Editing a minibinder against Vibrio FliJ

The starting design is a helical minibinder of 90 residues that rests its first two helices against the flagellar protein FliJ from Vibrio. All structures and binding outcomes here are computed rather than measured.

Target sequence: MQKVIRIKYLVNQQEFYKKCTDKTNISQEIECINKKKQQMSREINMWSTESLRLDTEIVNPIIHSMLLHQESYESLLKDKVSQKLELEVELAGLEAIQKSLKKNFDMLGNRNKISVFKDNFKKNLDDTLSRQIYAESVRNTWDINNFSRKAKK

Starting design: SRFIKVLVRVVRWQRRKLKDDDGDEDIVKNFVKANQKATKKLAKQSGLSKRTEKKLFKAAVKIIKDFAASGGKPDVSDEELEKALEKAAA

The two are predicted to dock like this:
Amino acid sequence: MQKVIRIKYLVNQQEFYKKCTDKTNISQEIECINKKKQQMSREINMWSTESLRLDTEIVNPIIHSMLLHQESYESLLKDKVSQKLELEVELAGLEAIQKSLKKNFDMLGNRNKISVFKDNFKKNLDDTLSRQIYAESVRNTWDINNFSRKAKK
Amino acid sequence: SRFIKVLVRVVRWQRRKLKDDDGDEDIVKNFVKANQKATKKLAKQSGLSKRTEKKLFKAAVKIIKDFAASGGKPDVSDEELEKALEKAAA
């Protein structure tokens, strides 16, 4: 009974950690897109101001092209924000499962098991679980390079 | 619309997690409760009217509650799920 709950806890923890990494990566992408969008907005404002003094046949195509690019960044931003919101819902669900499994485990054992699970969960979030899975599953360095260096946290 | 597609993916994920759970009633209750709160936040960020947000939220929650109560039966297809949410948005 406790072995099954412990396995379910560890499996849920792995999924939670992966989605936390995915959320961090998406947040970094959103930040990058926002910076590019802000730069594009400044350029459009600059060209709009210059259009009062320049030939409109020269300036208007430039502004039109920039507005099209801005719409592309806006669409991409909306997609990434939506993906982040999906992850937030998934993380909330996984957290609820984690808490319920911890509660069920505590009901089956009163041997300071709460302390052990809490310590292991925190240590695993500090890369201990990631390194253990990584070292045991794969014996070379190529897998680190494949996943994404930002998963680093 | 983009929001409905997102909501469909979220509900599909929620159904998958409930199906994978061995029917532990306490886990299912806590999962549904936590996800109702998160799904409400998702609906508020849709940019739709307040009335449309409430309709979509109620529909998504009903789908998840019915799925949980049935023990994973009836299994609503992804197409039926999308149609139900689109109808609620109309």

From binder helix 1, R2, R9 and K17 form salt bridges with target D79, E86 and E15, while V10 and W13 cover target E86, V89, E90 and L94. From binder helix 2, I27, F31, A38, L42 and Q45 line the target helix between L85 and L101. Each round edits the parent sequence, meaning the best binder so far.

Round 1. A38E+T39M is flagged for a large predicted loss of affinity. Binder A38 sits against target V89, which T39 only grazes, and the variant cannot be placed reliably. Glutamate may be too large and too charged for this hydrophobic spot, though the edits are not separated.

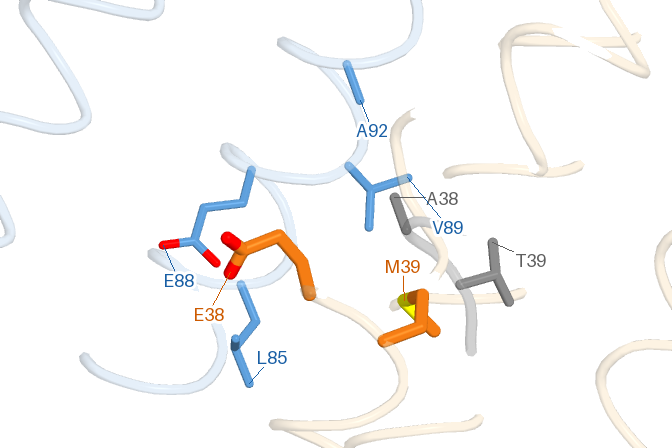
A38E+T39M laid onto the parent's pose, with old side chains in gray, new ones in orange and target L85, E88, V89 and A92 in blue. These views use one predicted model apiece and draw its polar contacts as dashes; the description keeps to bonds found in a majority of the models.

Round 2. Modelling Q14L+T39A suggests much poorer binding to the target. No dependable pose emerges. Both original binder residues merely brush target V89, so their contacts do not explain the loss.

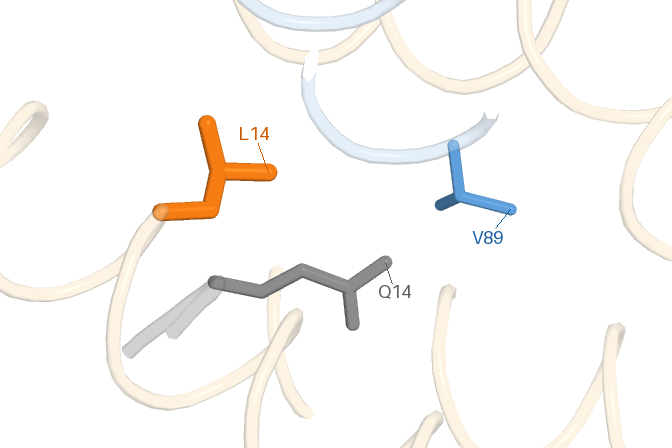
Q14L beside target V89.

Round 3. The pair I27N+F31D is predicted to fall far below the parent sequence. Binder I27 lies against target I97, S100 and L101, and F31 covers target G93 and I97. The variant's placement is uncertain, but polar and charged replacements probably suit this largely hydrophobic patch poorly.

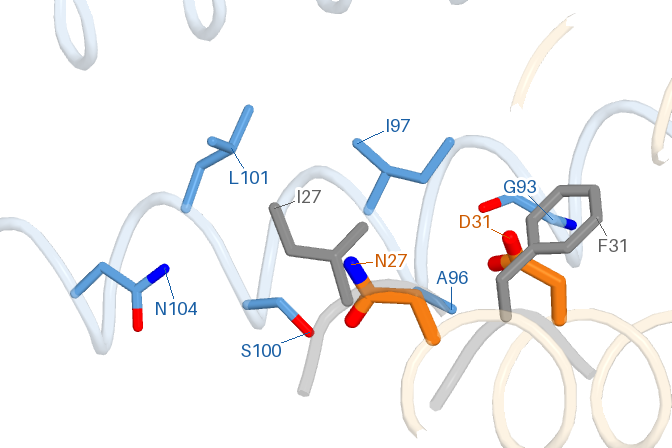
I27N+F31D laid onto the parent's pose, near target G93, I97, S100 and L101.

Round 4. The binder with R2Y+A38E is expected to underperform the parent sequence by a wide margin. Its pose is unresolved, and tyrosine cannot replace the salt bridge from binder R2 to target D79. This second loss with A38E adds to the suspicion that glutamate is unwelcome beside target V89.

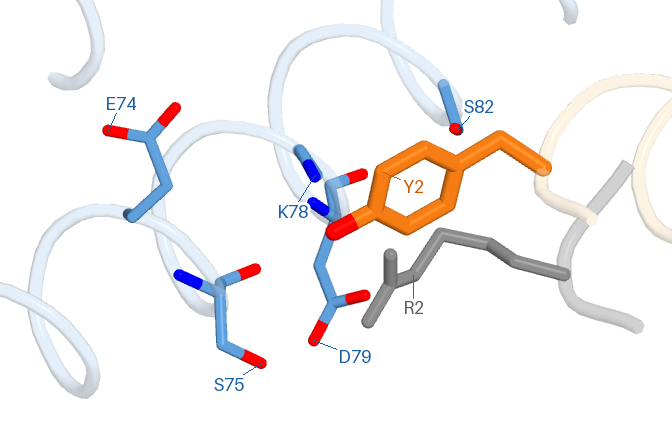
R2Y laid onto the parent's pose, near target S75, K78 and D79.

Round 5. If the binder is edited by R2P+D24E, it is predicted to bind much less strongly. In the parent sequence, R2 pairs with target D79 and loop residue D24 hydrogen-bonds to target N104; the variant has no trustworthy pose. Proline removes a charge and glutamate lengthens a polar side chain, and either could matter.

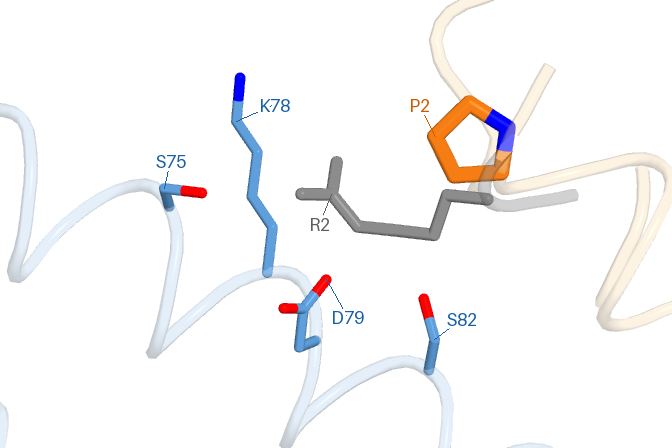
R2P near target S75, K78, D79 and S82.

Round 6. Next to the parent sequence, the D26L+N35R variant is predicted to bind far worse. Binder D26 hardly reaches target S100, whereas N35 hydrogen-bonds to the backbone of target V89. Arginine may be too long for that close approach, although there is no reliable pose to check.

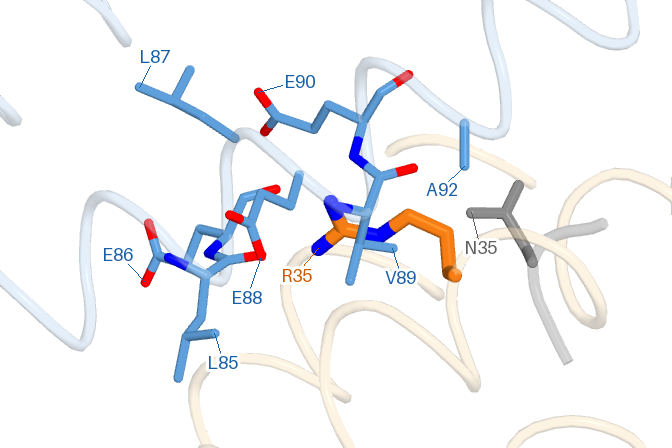
N35R laid onto the parent's pose, near target E88, V89 and A92.

Round 7. I27M+L42V is flagged for a steep drop in predicted affinity. Binder I27 meets the patch around target I97, and L42 rests on target L85 and V89. Both replacements are hydrophobic, yet the variant finds no convincing placement, suggesting that shape or reach matters at one or both positions.

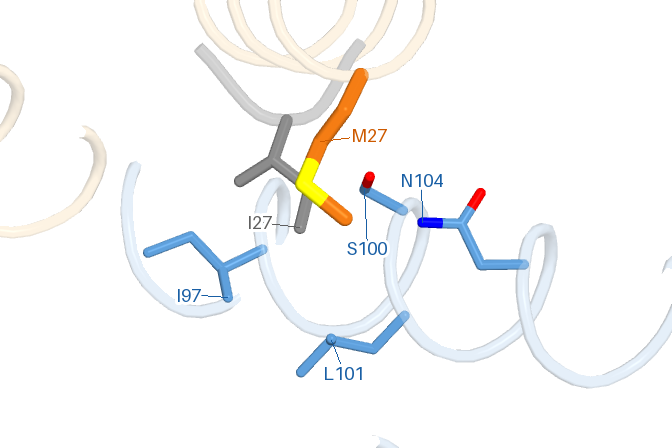
I27M near target I97, S100, L101 and N104.

Round 8. Modelling D21N+Q45W suggests much better binding to the target. Binder Q45 rests on target L85, while W45 reaches target K78 and V81, plausibly burying more nonpolar surface against the valine and the lysine's carbon chain. N21 grazes target I97 and L101, where D21 has no stable contact. Binder K17 and K41 gain packing on target I97 and L85, and binder D22 loses its salt bridge to target K8. Neither edit is tested alone, and both enter the parent sequence.

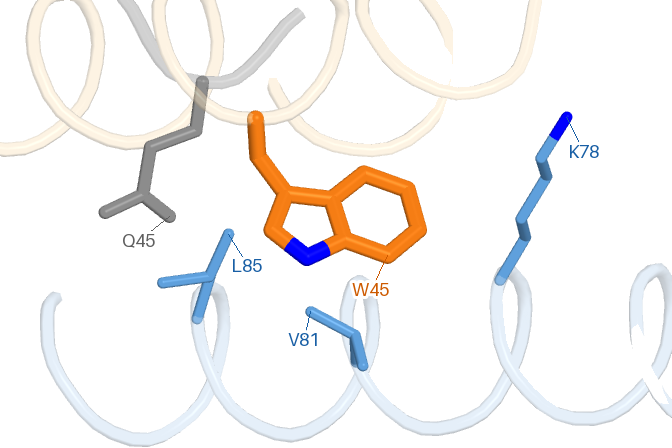
Q45W with target K78, V81 and L85.

Round 9. The pair R2Q+F31I stands below the new parent sequence in predicted binding. Binder Q2 still leans on target K78 but lacks the arginine's hydrogen bond to target S75 and salt bridge to D79. I31 keeps target I97 and leaves G93, while binder V10 and K41 lose packing on target E86 and L85. Either edit could be responsible.

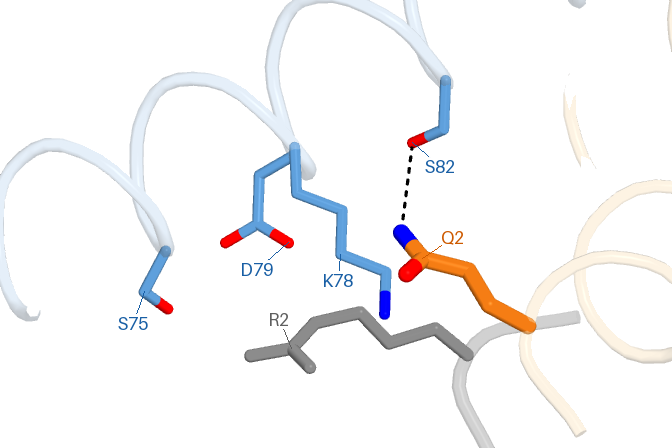
R2Q near target S75, K78, D79 and S82.

Round 10. The binder with D26N+F31L is predicted to underperform the parent sequence. Binder D26 now forms a salt bridge with target K103, which neutral asparagine only skims. L31 keeps target G93 but loses I97, the reverse of isoleucine, so the broad phenylalanine ring may span this surface better than either.

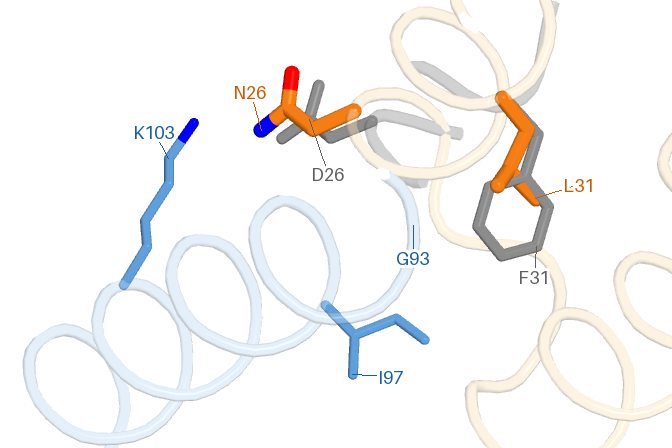
D26N+F31L with target G93, I97 and K103.

Round 11. If the binder is edited by Q14R+W45Q, it is expected to bind less strongly. Position 14 stays at the fringe of target V89. Q45 returns to target L85, giving up K78 and V81, and binder V10 and K41 again lose packing. This supports a hydrophobic residue at 45, although Q14R may contribute.

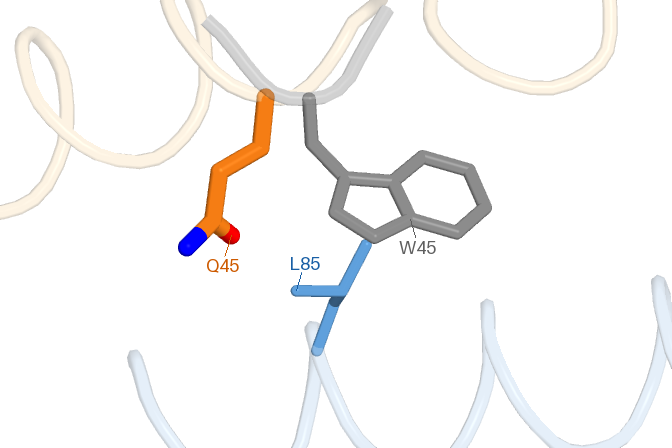
W45Q near target L85, with the old binder laid onto the new pose.

Round 12. Next to the parent sequence, the I27D+L42F variant has weaker predicted binding. Binder F42 meets target L85 just as leucine does, but D27 trades packing on target I97 and S100 for a glancing touch of S100. As in round 3, the loss of hydrophobic cover at 27 is a plausible cause.

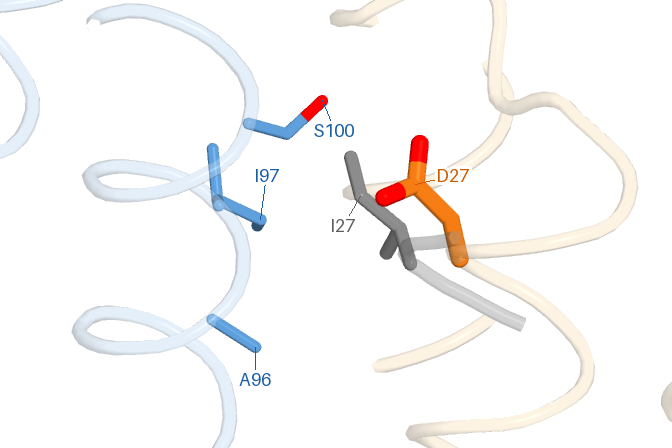
I27D near target A96, I97 and S100.

Round 13. R9Q+F31L is flagged for a predicted loss of affinity. Binder Q9 stays against target E86 but cannot form the salt bridge. L31 leaves target I97 and this time scarcely reaches G93. Lost charge pairing and lost packing may both count.

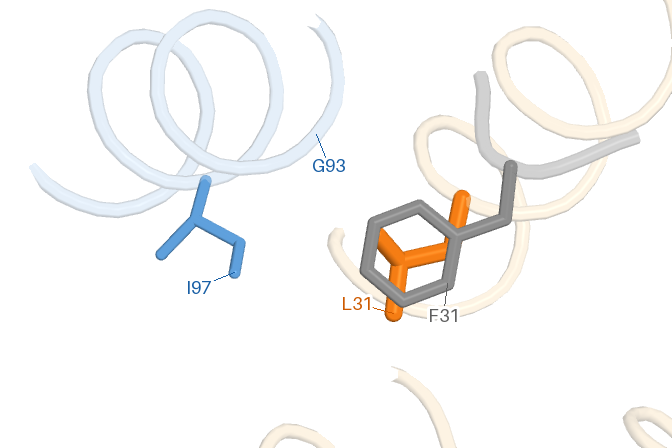
F31L with target G93 and I97.

Round 14. Modelling R2Y+R9K suggests roughly unchanged binding. Binder K9 preserves both packing and the salt bridge with target E86. Y2 stays on target K78 and loses the links to S75 and D79, perhaps offset by removing a positive charge near that lysine. The parent sequence stays. Tolerance of R2Y here points further toward A38E in round 4, albeit in a different background.

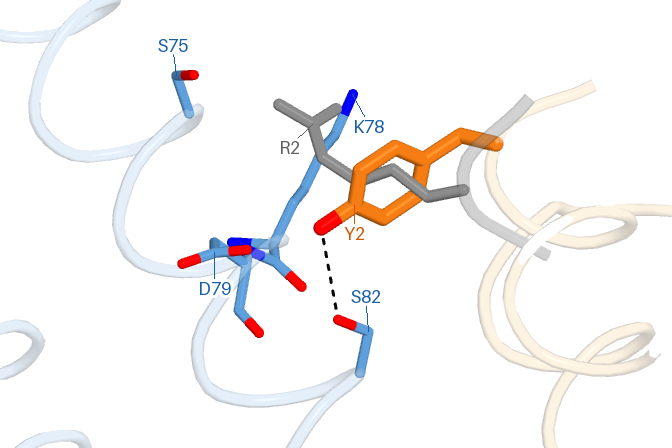
R2Y near target S75, K78, D79 and S82.

Round 15. The pair R15L+W45L is predicted to outperform the parent sequence. Binder L45 keeps target V81 and releases K78, suggesting that this site does not need an aromatic ring. Position 15 has no lasting target contact before or after, so the contacts do not explain the gain. Both edits are carried forward.

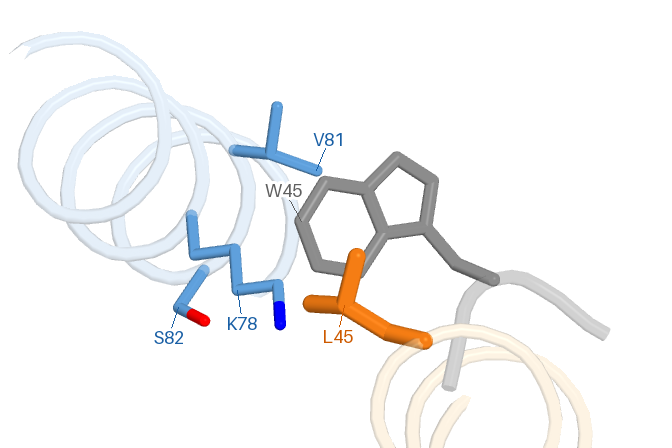
W45L with target K78, V81 and S82.

Round 16. The binder with V6R+Q14F is expected to fall far short of the new parent sequence. Binder V6 lies against target E86; R6 keeps that contact, adding packing on target S82 and salt bridges to D79 and E86. F14 grazes target G93 instead of V89. Binder W13 and L42 gain target K19 and S82, while binder R2 loses its hydrogen bond to target S75 and R9 its packing on target E86. These mixed changes leave the size of the loss unexplained.

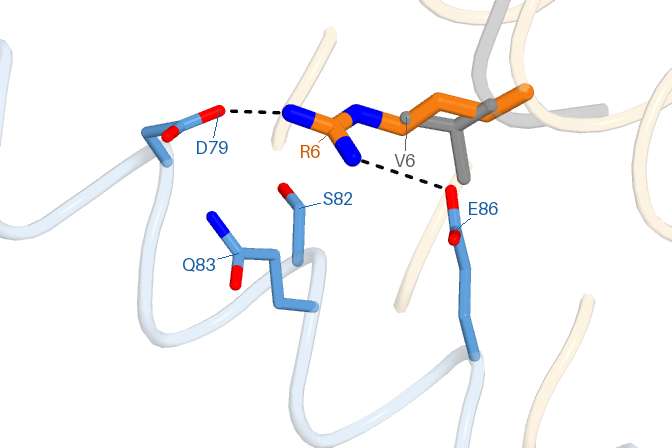
V6R with target D79, S82, Q83 and E86.

Round 17. If the binder is edited by V6R+K83E, it is predicted to bind about as strongly. R6 again bridges to target D79 and E86 and also hydrogen-bonds to S82, while binder position 83, in helix 4, stays off the interface. L45 gains target S82, but binder R2 and V10 lose target S75 and V89. Gains and losses may cancel, and neither edit is kept.

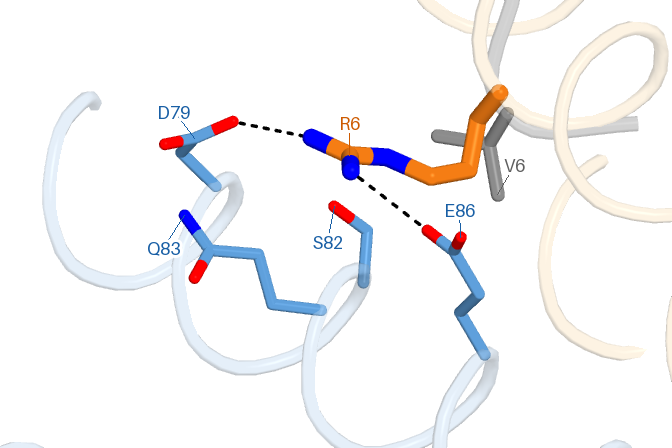
V6R near target D79, S82, Q83 and E86.

Round 18. Next to the parent sequence, the V6R+N30Q variant is predicted to bind about equally well. Binder Q30 rests on target A96 as asparagine does. R6 makes the same salt bridges, but binder R2 and K41 lose theirs to target D79 and E88. Neither edit is kept. Since V6R is tolerated twice, the loss in round 16 probably involves Q14F, alone or in combination.

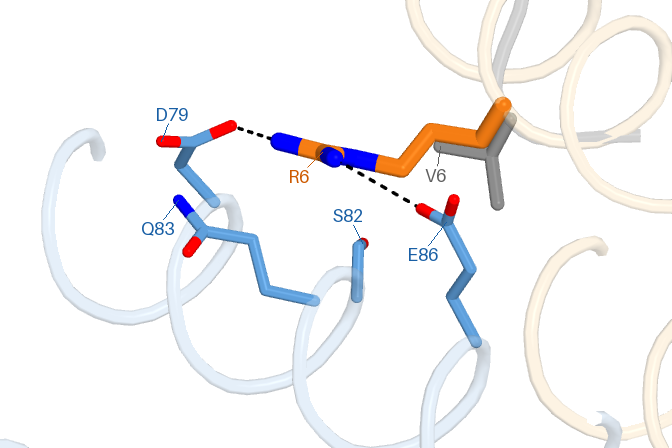
V6R beside target D79, S82, Q83 and E86.

The best design comes from round 15. It differs from the start by R15L+D21N+Q45L, has a confidently modelled interface and is predicted to bind far better.

Final design: SRFIKVLVRVVRWQLRKLKDNDGDEDIVKNFVKANQKATKKLAKLSGLSKRTEKKLFKAAVKIIKDFAASGGKPDVSDEELEKALEKAAA

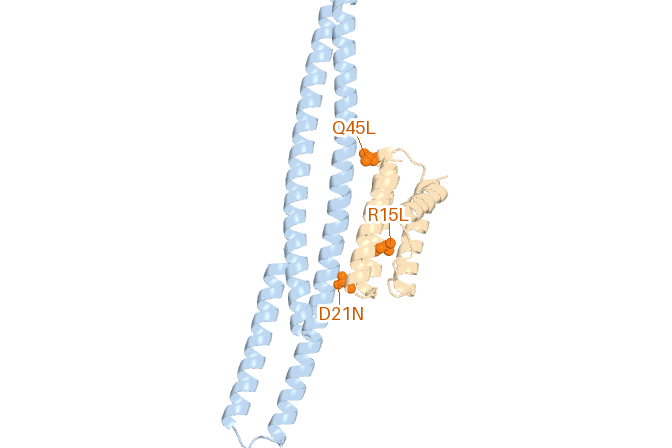
The final complex, with the target in pale blue, the binder in pale orange and side chains that differ from the start as orange spheres.

Against FliJ, the predictions favor hydrophobic cover along the target helix from V81 to I97. On the binder, that means isoleucine at 27 against target I97, phenylalanine at 31 over target G93, leucine at 42 on target L85, and a nonpolar residue such as leucine at 45 on target V81. Binder V10 and W13 extend this surface but are untested. Edits always come in pairs, so preferences at single positions are inferences.

Around that surface, the predictions favor complementary charges: arginine or lysine at binder position 9 for target E86, and aspartate at 26 for target K103. Binder R2, K17 and K41 also pair with target D79, E15 and E88, although tyrosine can be tolerated at 2 and extra salt bridges from position 6 bring no predicted gain. The predictions disfavor variants with polar residues at 27, smaller or charged residues at 31, arginine at 35 or glutamate at 38. Every variant replacing binder Q14 or T39 also fares worse, so a light contact does not show that a position is free to change.